The nanobody covered a surface of helices and loops on an antirepressor protein C-terminal domain-containing protein from an unclassified Guyparkeria, possibly a single domain of that protein. The surface included a tyrosine-bearing loop near the N terminus and a largely nonpolar helical face. All structures, and all verdicts on whether a change strengthened, weakened or maintained binding, came from computation rather than measurement.

Target sequence: MHPQRTAGQDYRSPYLPDHYTVETAAAMLGIGKLELFRELRRLGLIEKRGTKPKKPYIEQGLMSVRNSSFNHPGTGKRGYYQRPMITPAGVVWLHDQGVGNAS

Starting nanobody: QVKLEESGGGSVQAGGSLRLSCAASGHIKSNYYMGWFRQVPGKEREGVARIDRSGGSTWYADSVRDRFTISQDNAKNTVYLQMNSLKLEDTAIYYCTLELILRGGGTVSVYVWGQGTQVTVSS

The predicted pose of the binder on its target:
Amino acid sequence: MHPQRTAGQDYRSPYLPDHYTVETAAAMLGIGKLELFRELRRLGLIEKRGTKPKKPYIEQGLMSVRNSSFNHPGTGKRGYYQRPMITPAGVVWLHDQGVGNAS
Amino acid sequence: QVKLEESGGGSVQAGGSLRLSCAASGHIKSNYYMGWFRQVPGKEREGVARIDRSGGSTWYADSVRDRFTISQDNAKNTVYLQMNSLKLEDTAIYYCTLELILRGGGTVSVYVWGQGTQVTVSS
């Protein structure tokens, strides 16, 4: 028997990430990246200006940040930035709030 | 948000039995599945058993079929894994999981899992 199965029916080698980019979470929820950012602001998970996750939602385990660095091409100085991420629990929570086209 | 609390792990001799429990709190929908994964150190996590929250279908990995039984108590939002005829190879960290299947841009599963409970089988 060849155990080729769809997601949720094949536990042998599942994809088990600790967090998703907003782009990936949006695709999983069946909406565009910009629409997911609007929903995150509407529901209050990120700040109204920019993309920074609010501290309570990080503490609740719904969102996280990925700290990154880069060398600035003009000066060579090392810069730092934070990328918003959505945890698996965050995706479940957003689905339960009615975000997206998936059910 | 959904939270999973595992219990029931421990040490047992080969041939023995253990029963794992996982209580889910927070919002639990009928279209969520619950189940168990396990991980042997140095190896990838693998699925063990899965139950449809509606009390219908179960699934078991071939390595545990006929030895393990997954069941649920919907009133307590709790799933159980009865593990009988335990073997040395069953030694692992066991993770309770909640599975949401999304069909937006394709069919994918999102897994929320607990912190795990150690099961150790000795000869």

Numbering ran sequentially along each chain, and residues are the nanobody's unless assigned to the target. Initially, framework Phe37 and Trp113, CDR2 Arg50 and Trp59, and CDR3 Tyr111 lay against the target loop spanning Tyr11 to Leu16. Other CDR3 side chains covered target Met28 and the helix from Pro88 to His95, while CDR1 met target Asp96. Each mutant was made from and compared with the reference, the best design up to that point.

Val108Ile/Tyr111Trp was a much poorer predicted binder. In CDR3, Val108 had rested on target Met28, and Tyr111 on target Tyr11 and Leu16. Both replacements were larger and may have crowded these sites, but the mutant could not be placed reliably on the target.

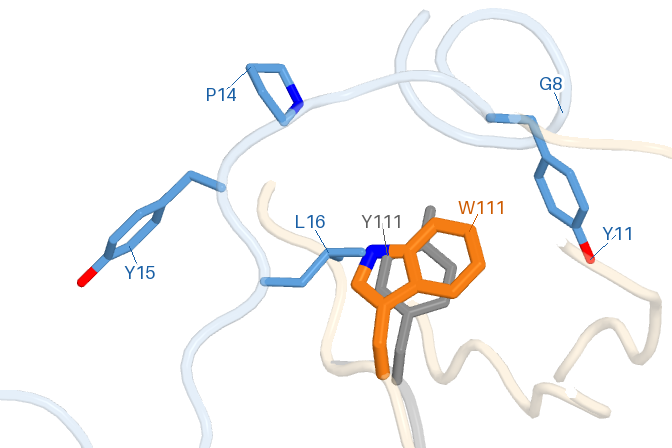
Tyr111Trp near target Tyr11, Pro14 and Leu16, with the old side chain gray, the new one orange and target residues blue. The close-ups each come from a single predicted structure, whose polar contacts are dashed; the text follows the consensus of the predictions, so the two can differ.

Arg50Lys/Arg103His left predicted binding about the same. Lys50 in CDR2 did not maintain the arginine's packing on target Tyr11, and CDR3 position 103 only grazed the target's C-terminal tail with either side chain. The pose shifted, with Tyr111 leaving target Tyr11 and Ile28 reaching target Val92, so gains may have offset losses. The reference was kept.

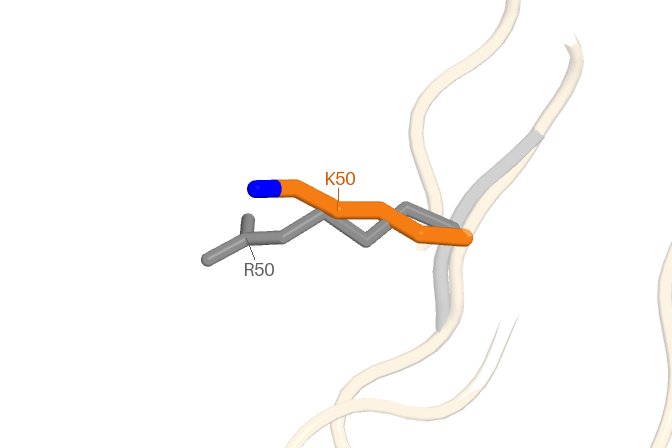
Arg50Lys, with the old binder overlaid on the new pose and no target residue near enough to draw.

For Leu100Glu/Ser109Ala, the predicted effect was strongly negative. Leu100 in CDR3 had packed against target Val92 and His95, whereas Ser109 had only brushed target Tyr20. No dependable pose emerged. A carboxylate would plausibly be unwelcome against valine and near target Asp96, although the two changes were not separated.

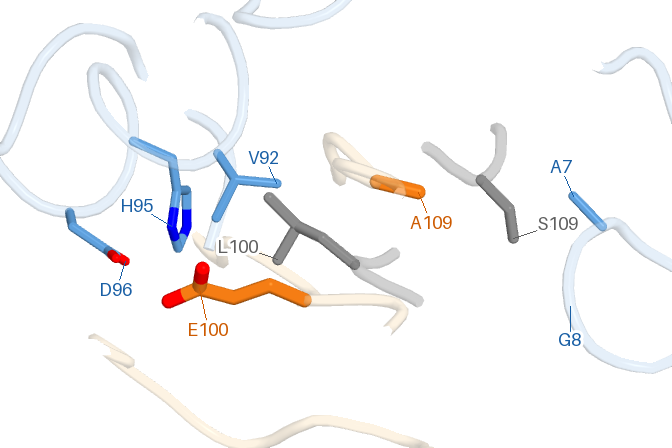
Leu100Glu/Ser109Ala overlaid on the earlier pose, with target Ala7, Gly8, Val92, His95 and Asp96.

Asn31Ser/Trp59Val was predicted to bind more weakly, and its placement was uncertain. Asn31 in CDR1 had made only glancing contact with target Ser103, but Trp59 had packed on target Tyr11. Exchanging a broad indole for a short branched side chain may have left that ring less well covered.

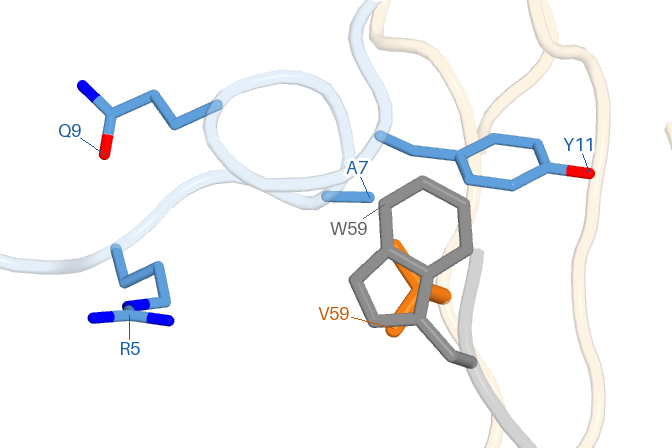
Trp59Val with target Arg5, Ala7, Gln9 and Tyr11.

Leu102Ser/Ser109Leu was predicted to be very harmful. Leu102 in CDR3 had bridged target Met28, His95 and Ala102, a span that a small polar serine would be unlikely to fill. Leucine also added bulk at position 109, near target Tyr20. Without a trustworthy pose, neither explanation could be checked.

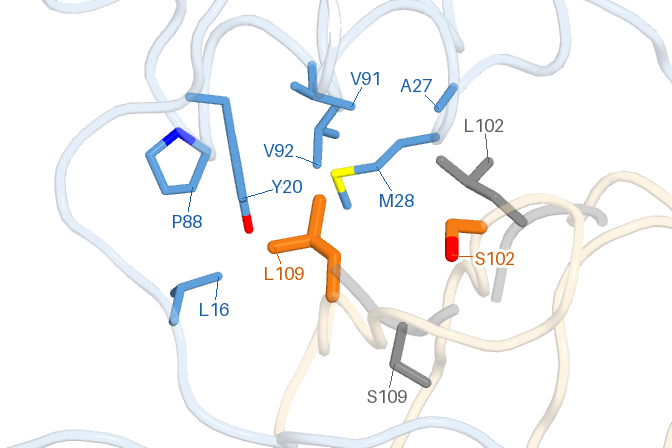
Leu102Ser/Ser109Leu with target residues including Tyr20, Met28, Val91 and Val92.

Gly104Ser/Ser109Asn gave a poorer predicted binder with no well-defined pose. Gly104 in CDR3 had skimmed target Ala27 to Gly30 and Ala102, and Ser109 had been similarly peripheral. These light contacts did not explain the decline.

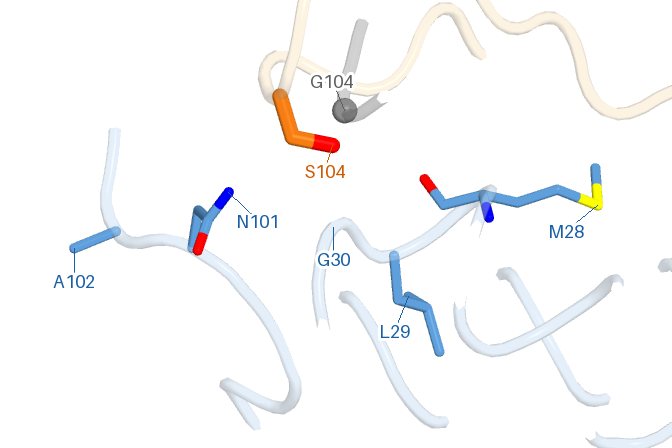
Gly104Ser with target Met28, Leu29, Gly30, Asn101 and Ala102.

Tyr32Ile/Gly104Arg was predicted to be harmless but brought no advantage, and it was not adopted. In CDR1, isoleucine gave up the tyrosine's packing on target Val92 and its hydrogen bond to target Asp96. Meanwhile Arg104 reached target Ser103 and framework Val2 settled on target Val92, perhaps compensating. Position 104 evidently could accommodate a long side chain.

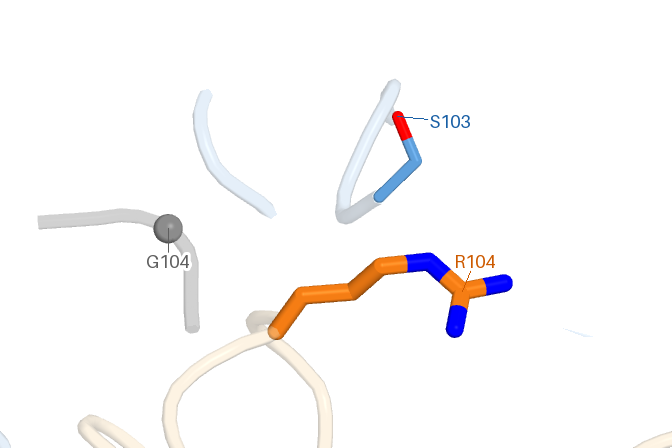
Gly104Arg and target Ser103, with the old binder overlaid on the new pose.

Ile28Ser/Thr97Ile was a better predicted binder and became the reference. Ile28 in CDR1 had lacked a stable contact, whereas Ser28 hydrogen-bonded to target Asp96. At the base of CDR3, Ile97 packed on target Tyr11, which threonine had only grazed. Each replacement suited its partner, a hydroxyl for a carboxylate and a hydrocarbon for an aromatic ring, so either could have contributed. Val2 also gained target Val92, and Trp113 gained target Pro17 and Asp18, while Lys29 lost its packing on target Asp96 and Phe37 left target Tyr11.

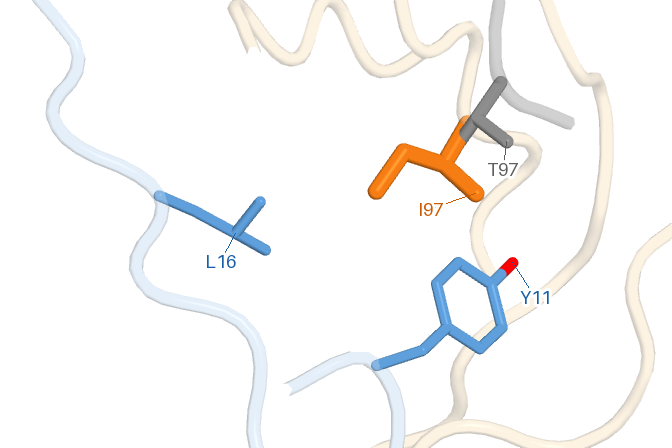
Thr97Ile with target Tyr11 and Leu16.

Ile97Glu/Arg103Phe was predicted to bind far more weakly and could not be positioned with confidence. Arg103 had hardly met target Asn101, while Ile97 had lain against target Tyr11. Burying a charge beside that ring was the likelier cost, consistent with the earlier gain that accompanied isoleucine.

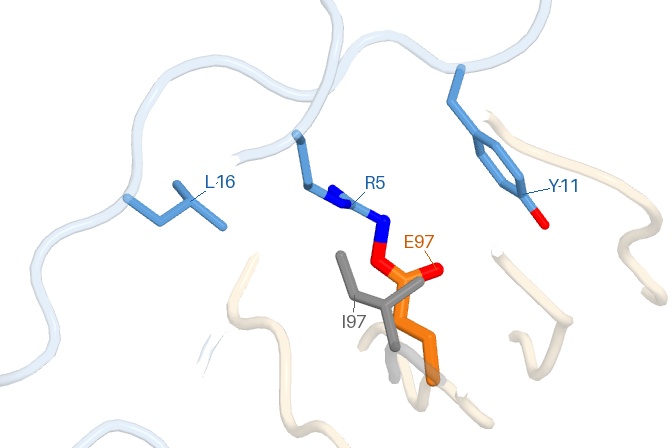
Ile97Glu with target Arg5, Tyr11 and Leu16.

The predicted effect of Gly35Asp/Gly106Ala was markedly negative. CDR1 position 35 touched target Tyr11 only lightly before and after, and CDR3 position 106 made no lasting contact. The pose nevertheless moved, breaking backbone hydrogen bonds from Trp36 to target Tyr11 and from Gly47 to target Arg12, and separating Phe37 from target Leu16. An aspartate so near the tyrosine may have displaced the target loop from the framework.

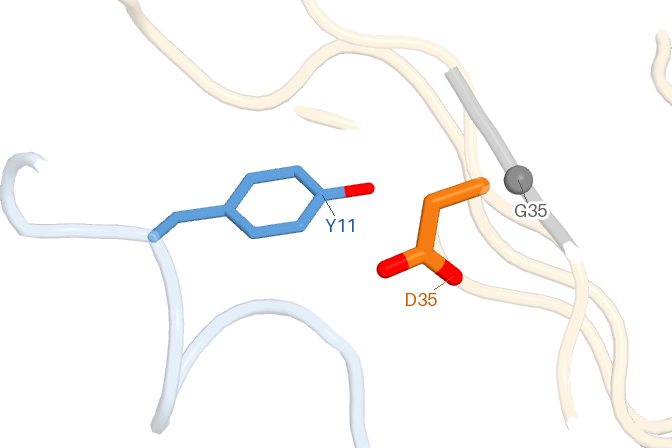
Gly35Asp beside target Tyr11.

Arg50Tyr/Val112Asn was predicted to be highly harmful, and no reliable pose was found. Arg50 had packed on target Tyr11, and CDR3 Val112 on target Pro88. Asparagine offered a polar amide to a nonpolar ring. Tyrosine at position 50 may also have fitted less easily than the flexible lysine tolerated earlier.

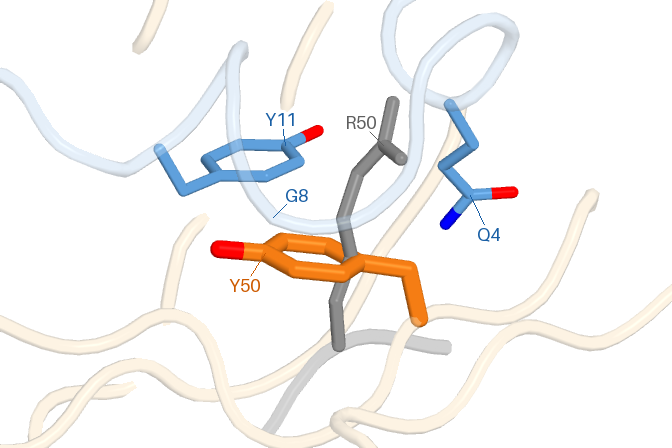
Arg50Tyr with target Gln4, Gly8 and Tyr11.

Leu100Trp/Val112Thr was predicted to bind more weakly. Trp100 retained target Val92 but lost the leucine's contact with target His95, while Thr112 still packed on target Pro88. Val110 gained target Val92, but Val2 lost it, Gln1 left target Leu62, and the Ala49 backbone no longer hydrogen-bonded to target Tyr11. The bulky indole may have disturbed the seating on the helix, or threonine's hydroxyl may have suited the proline poorly.

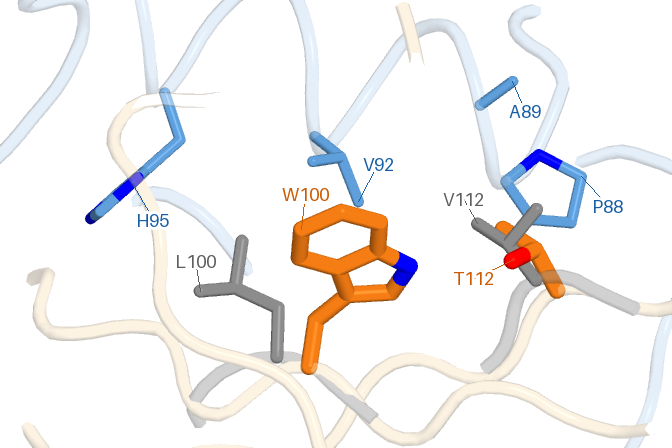
Leu100Trp/Val112Thr with target Pro88, Ala89, Val92 and His95.

Gly104Ile/Tyr111Gln yielded a far poorer predicted binder. Ile104 reached target Ser103, but Gln111 only brushed target Tyr11 and Leu16, where tyrosine had packed. The pose shifted, and although Gln1 gained target Gln60, the Trp36 and Gly47 backbone bonds to the target loop were lost, as was Phe37 packing on target Leu16. Since arginine had been tolerated at position 104, removal of the aromatic ring seemed the more probable cause.

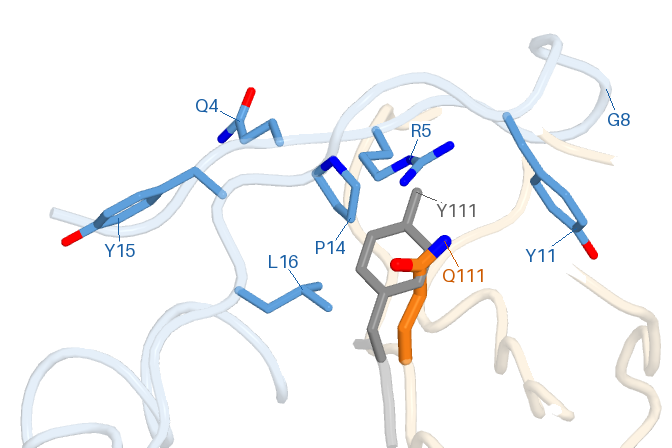
Tyr111Gln with target residues including Arg5, Tyr11, Pro14 and Leu16.

With Leu100His/Ser109Gly, the predicted effect was sharply negative and the pose was unresolved. Histidine put a polar ring where leucine had covered target Val92 and His95. In this reference, Ser109 hydrogen-bonded to the backbone of target Gly8, which a glycine without the hydroxyl could not reproduce. Either loss could have mattered.

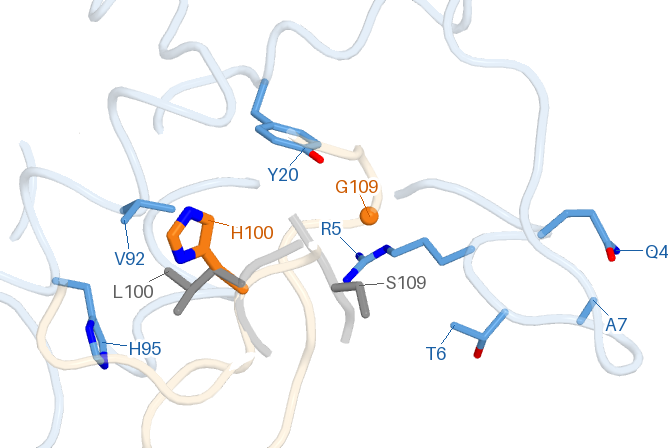
Leu100His/Ser109Gly with target residues including Ala7, Tyr20, Val92 and His95.

Asp52Arg/Gly104Phe was predicted to bind more tightly, and both changes entered the reference. CDR2 position 52 had no persistent target contact with either charge. Phe104, however, packed on target Gly30, Asn101 and Ala102, at a site glycine had merely skimmed. Leu102 gained target Ala102, Arg103 formed a backbone-to-backbone hydrogen bond with target Ser103, and Lys29 regained target Asp96. The flat ring may have secured the target's tail against CDR3, whereas arginine and isoleucine had packed only on its terminal serine. An indirect contribution from Arg52 could not be excluded.

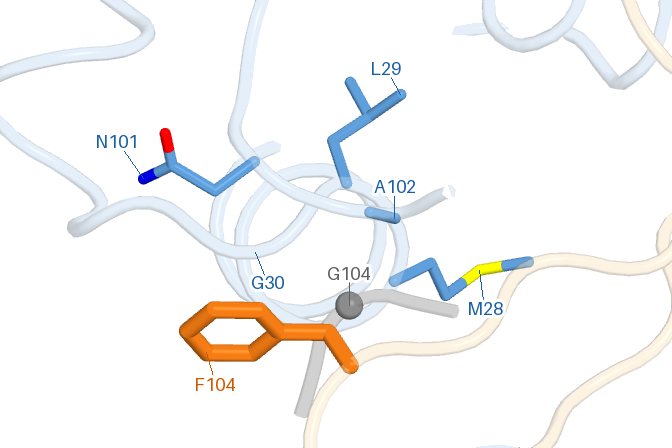
Gly104Phe with target Met28, Leu29, Gly30, Asn101 and Ala102.

Gly55Ser/Gly105Arg was predicted to be harmful. Neither CDR2 position 55 nor CDR3 position 105 held a steady target contact before or after, so direct contacts gave no explanation. In the altered pose, Phe37 gained target Ser13, but Phe37 and Arg45 both left target Leu16, and Lys29 left target Asp96. The glycines may have permitted favorable loop conformations.

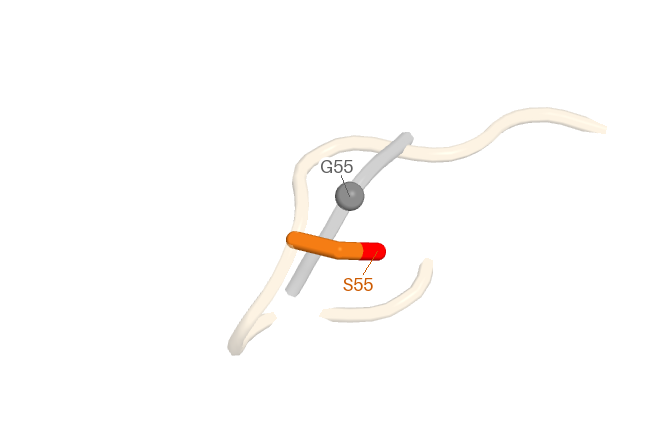
Gly55Ser, with no target residue near enough to draw.

Val108Leu/Val110Ala was a much poorer predicted binder, without a credible pose. Both CDR3 valines had contacted target Met28, and Val110 had also lain against target Pro88 and Val91. Alanine probably underfilled that nonpolar patch, while leucine, like isoleucine before it, may have been too large at position 108.

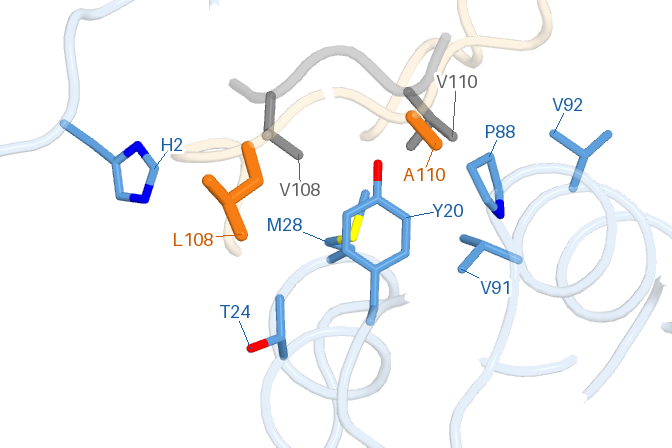
Val108Leu/Val110Ala with target residues including Met28, Pro88, Val91 and Val92.

The best design overall carried Ile28Ser/Asp52Arg/Thr97Ile/Gly104Phe. It was a far better predicted binder than the starting nanobody, although its modelled interface was only moderately confident.

Final nanobody: QVKLEESGGGSVQAGGSLRLSCAASGHSKSNYYMGWFRQVPGKEREGVARIRRSGGSTWYADSVRDRFTISQDNAKNTVYLQMNSLKLEDTAIYYCILELILRFGGTVSVYVWGQGTQVTVSS

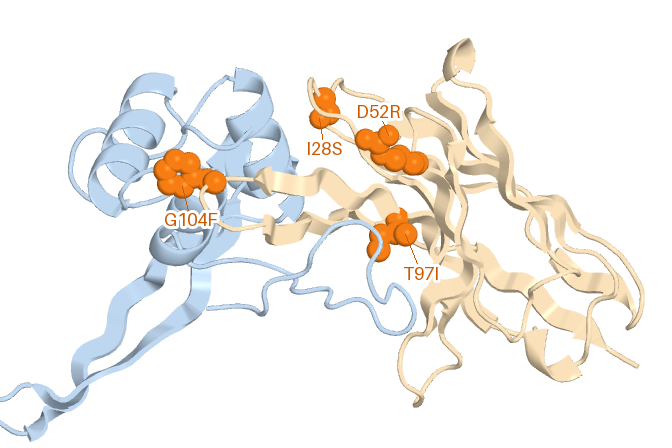
The final complex, with the target pale blue, the nanobody pale orange and side chains differing from the start as orange spheres.

Because changes were always paired, preferences at single positions remained inferences. The predictions favored nonpolar and aromatic cover for target Tyr11, Pro14 and Leu16, supplied by Ile97, Tyr111, Trp59, Phe37 and Trp113, with the Gly47 backbone bond to target Arg12 intact. On the helical face formed by target Met28, Pro88, Val91, Val92 and His95, they favored medium-sized aliphatic side chains: leucine at positions 100 and 102 and valine at 108, 110 and 112. At the edges, they favored phenylalanine at position 104 against target Gly30 and the tail, and polar CDR1 groups near target His95 and Asp96. In the final model, those hydrogen bonds came from Ser30 and the Lys29 backbone, rather than Ser28.

The predictions argued against acidic residues at positions 35, 97 and 100, and against making the CDR3 leucines, valines or Tyr111 larger, smaller or more polar. They also suggested caution with Ser109 and the glycines at positions 55, 105 and 106, since every mutant that replaced one was predicted to bind more weakly, even where direct contact was slight or absent.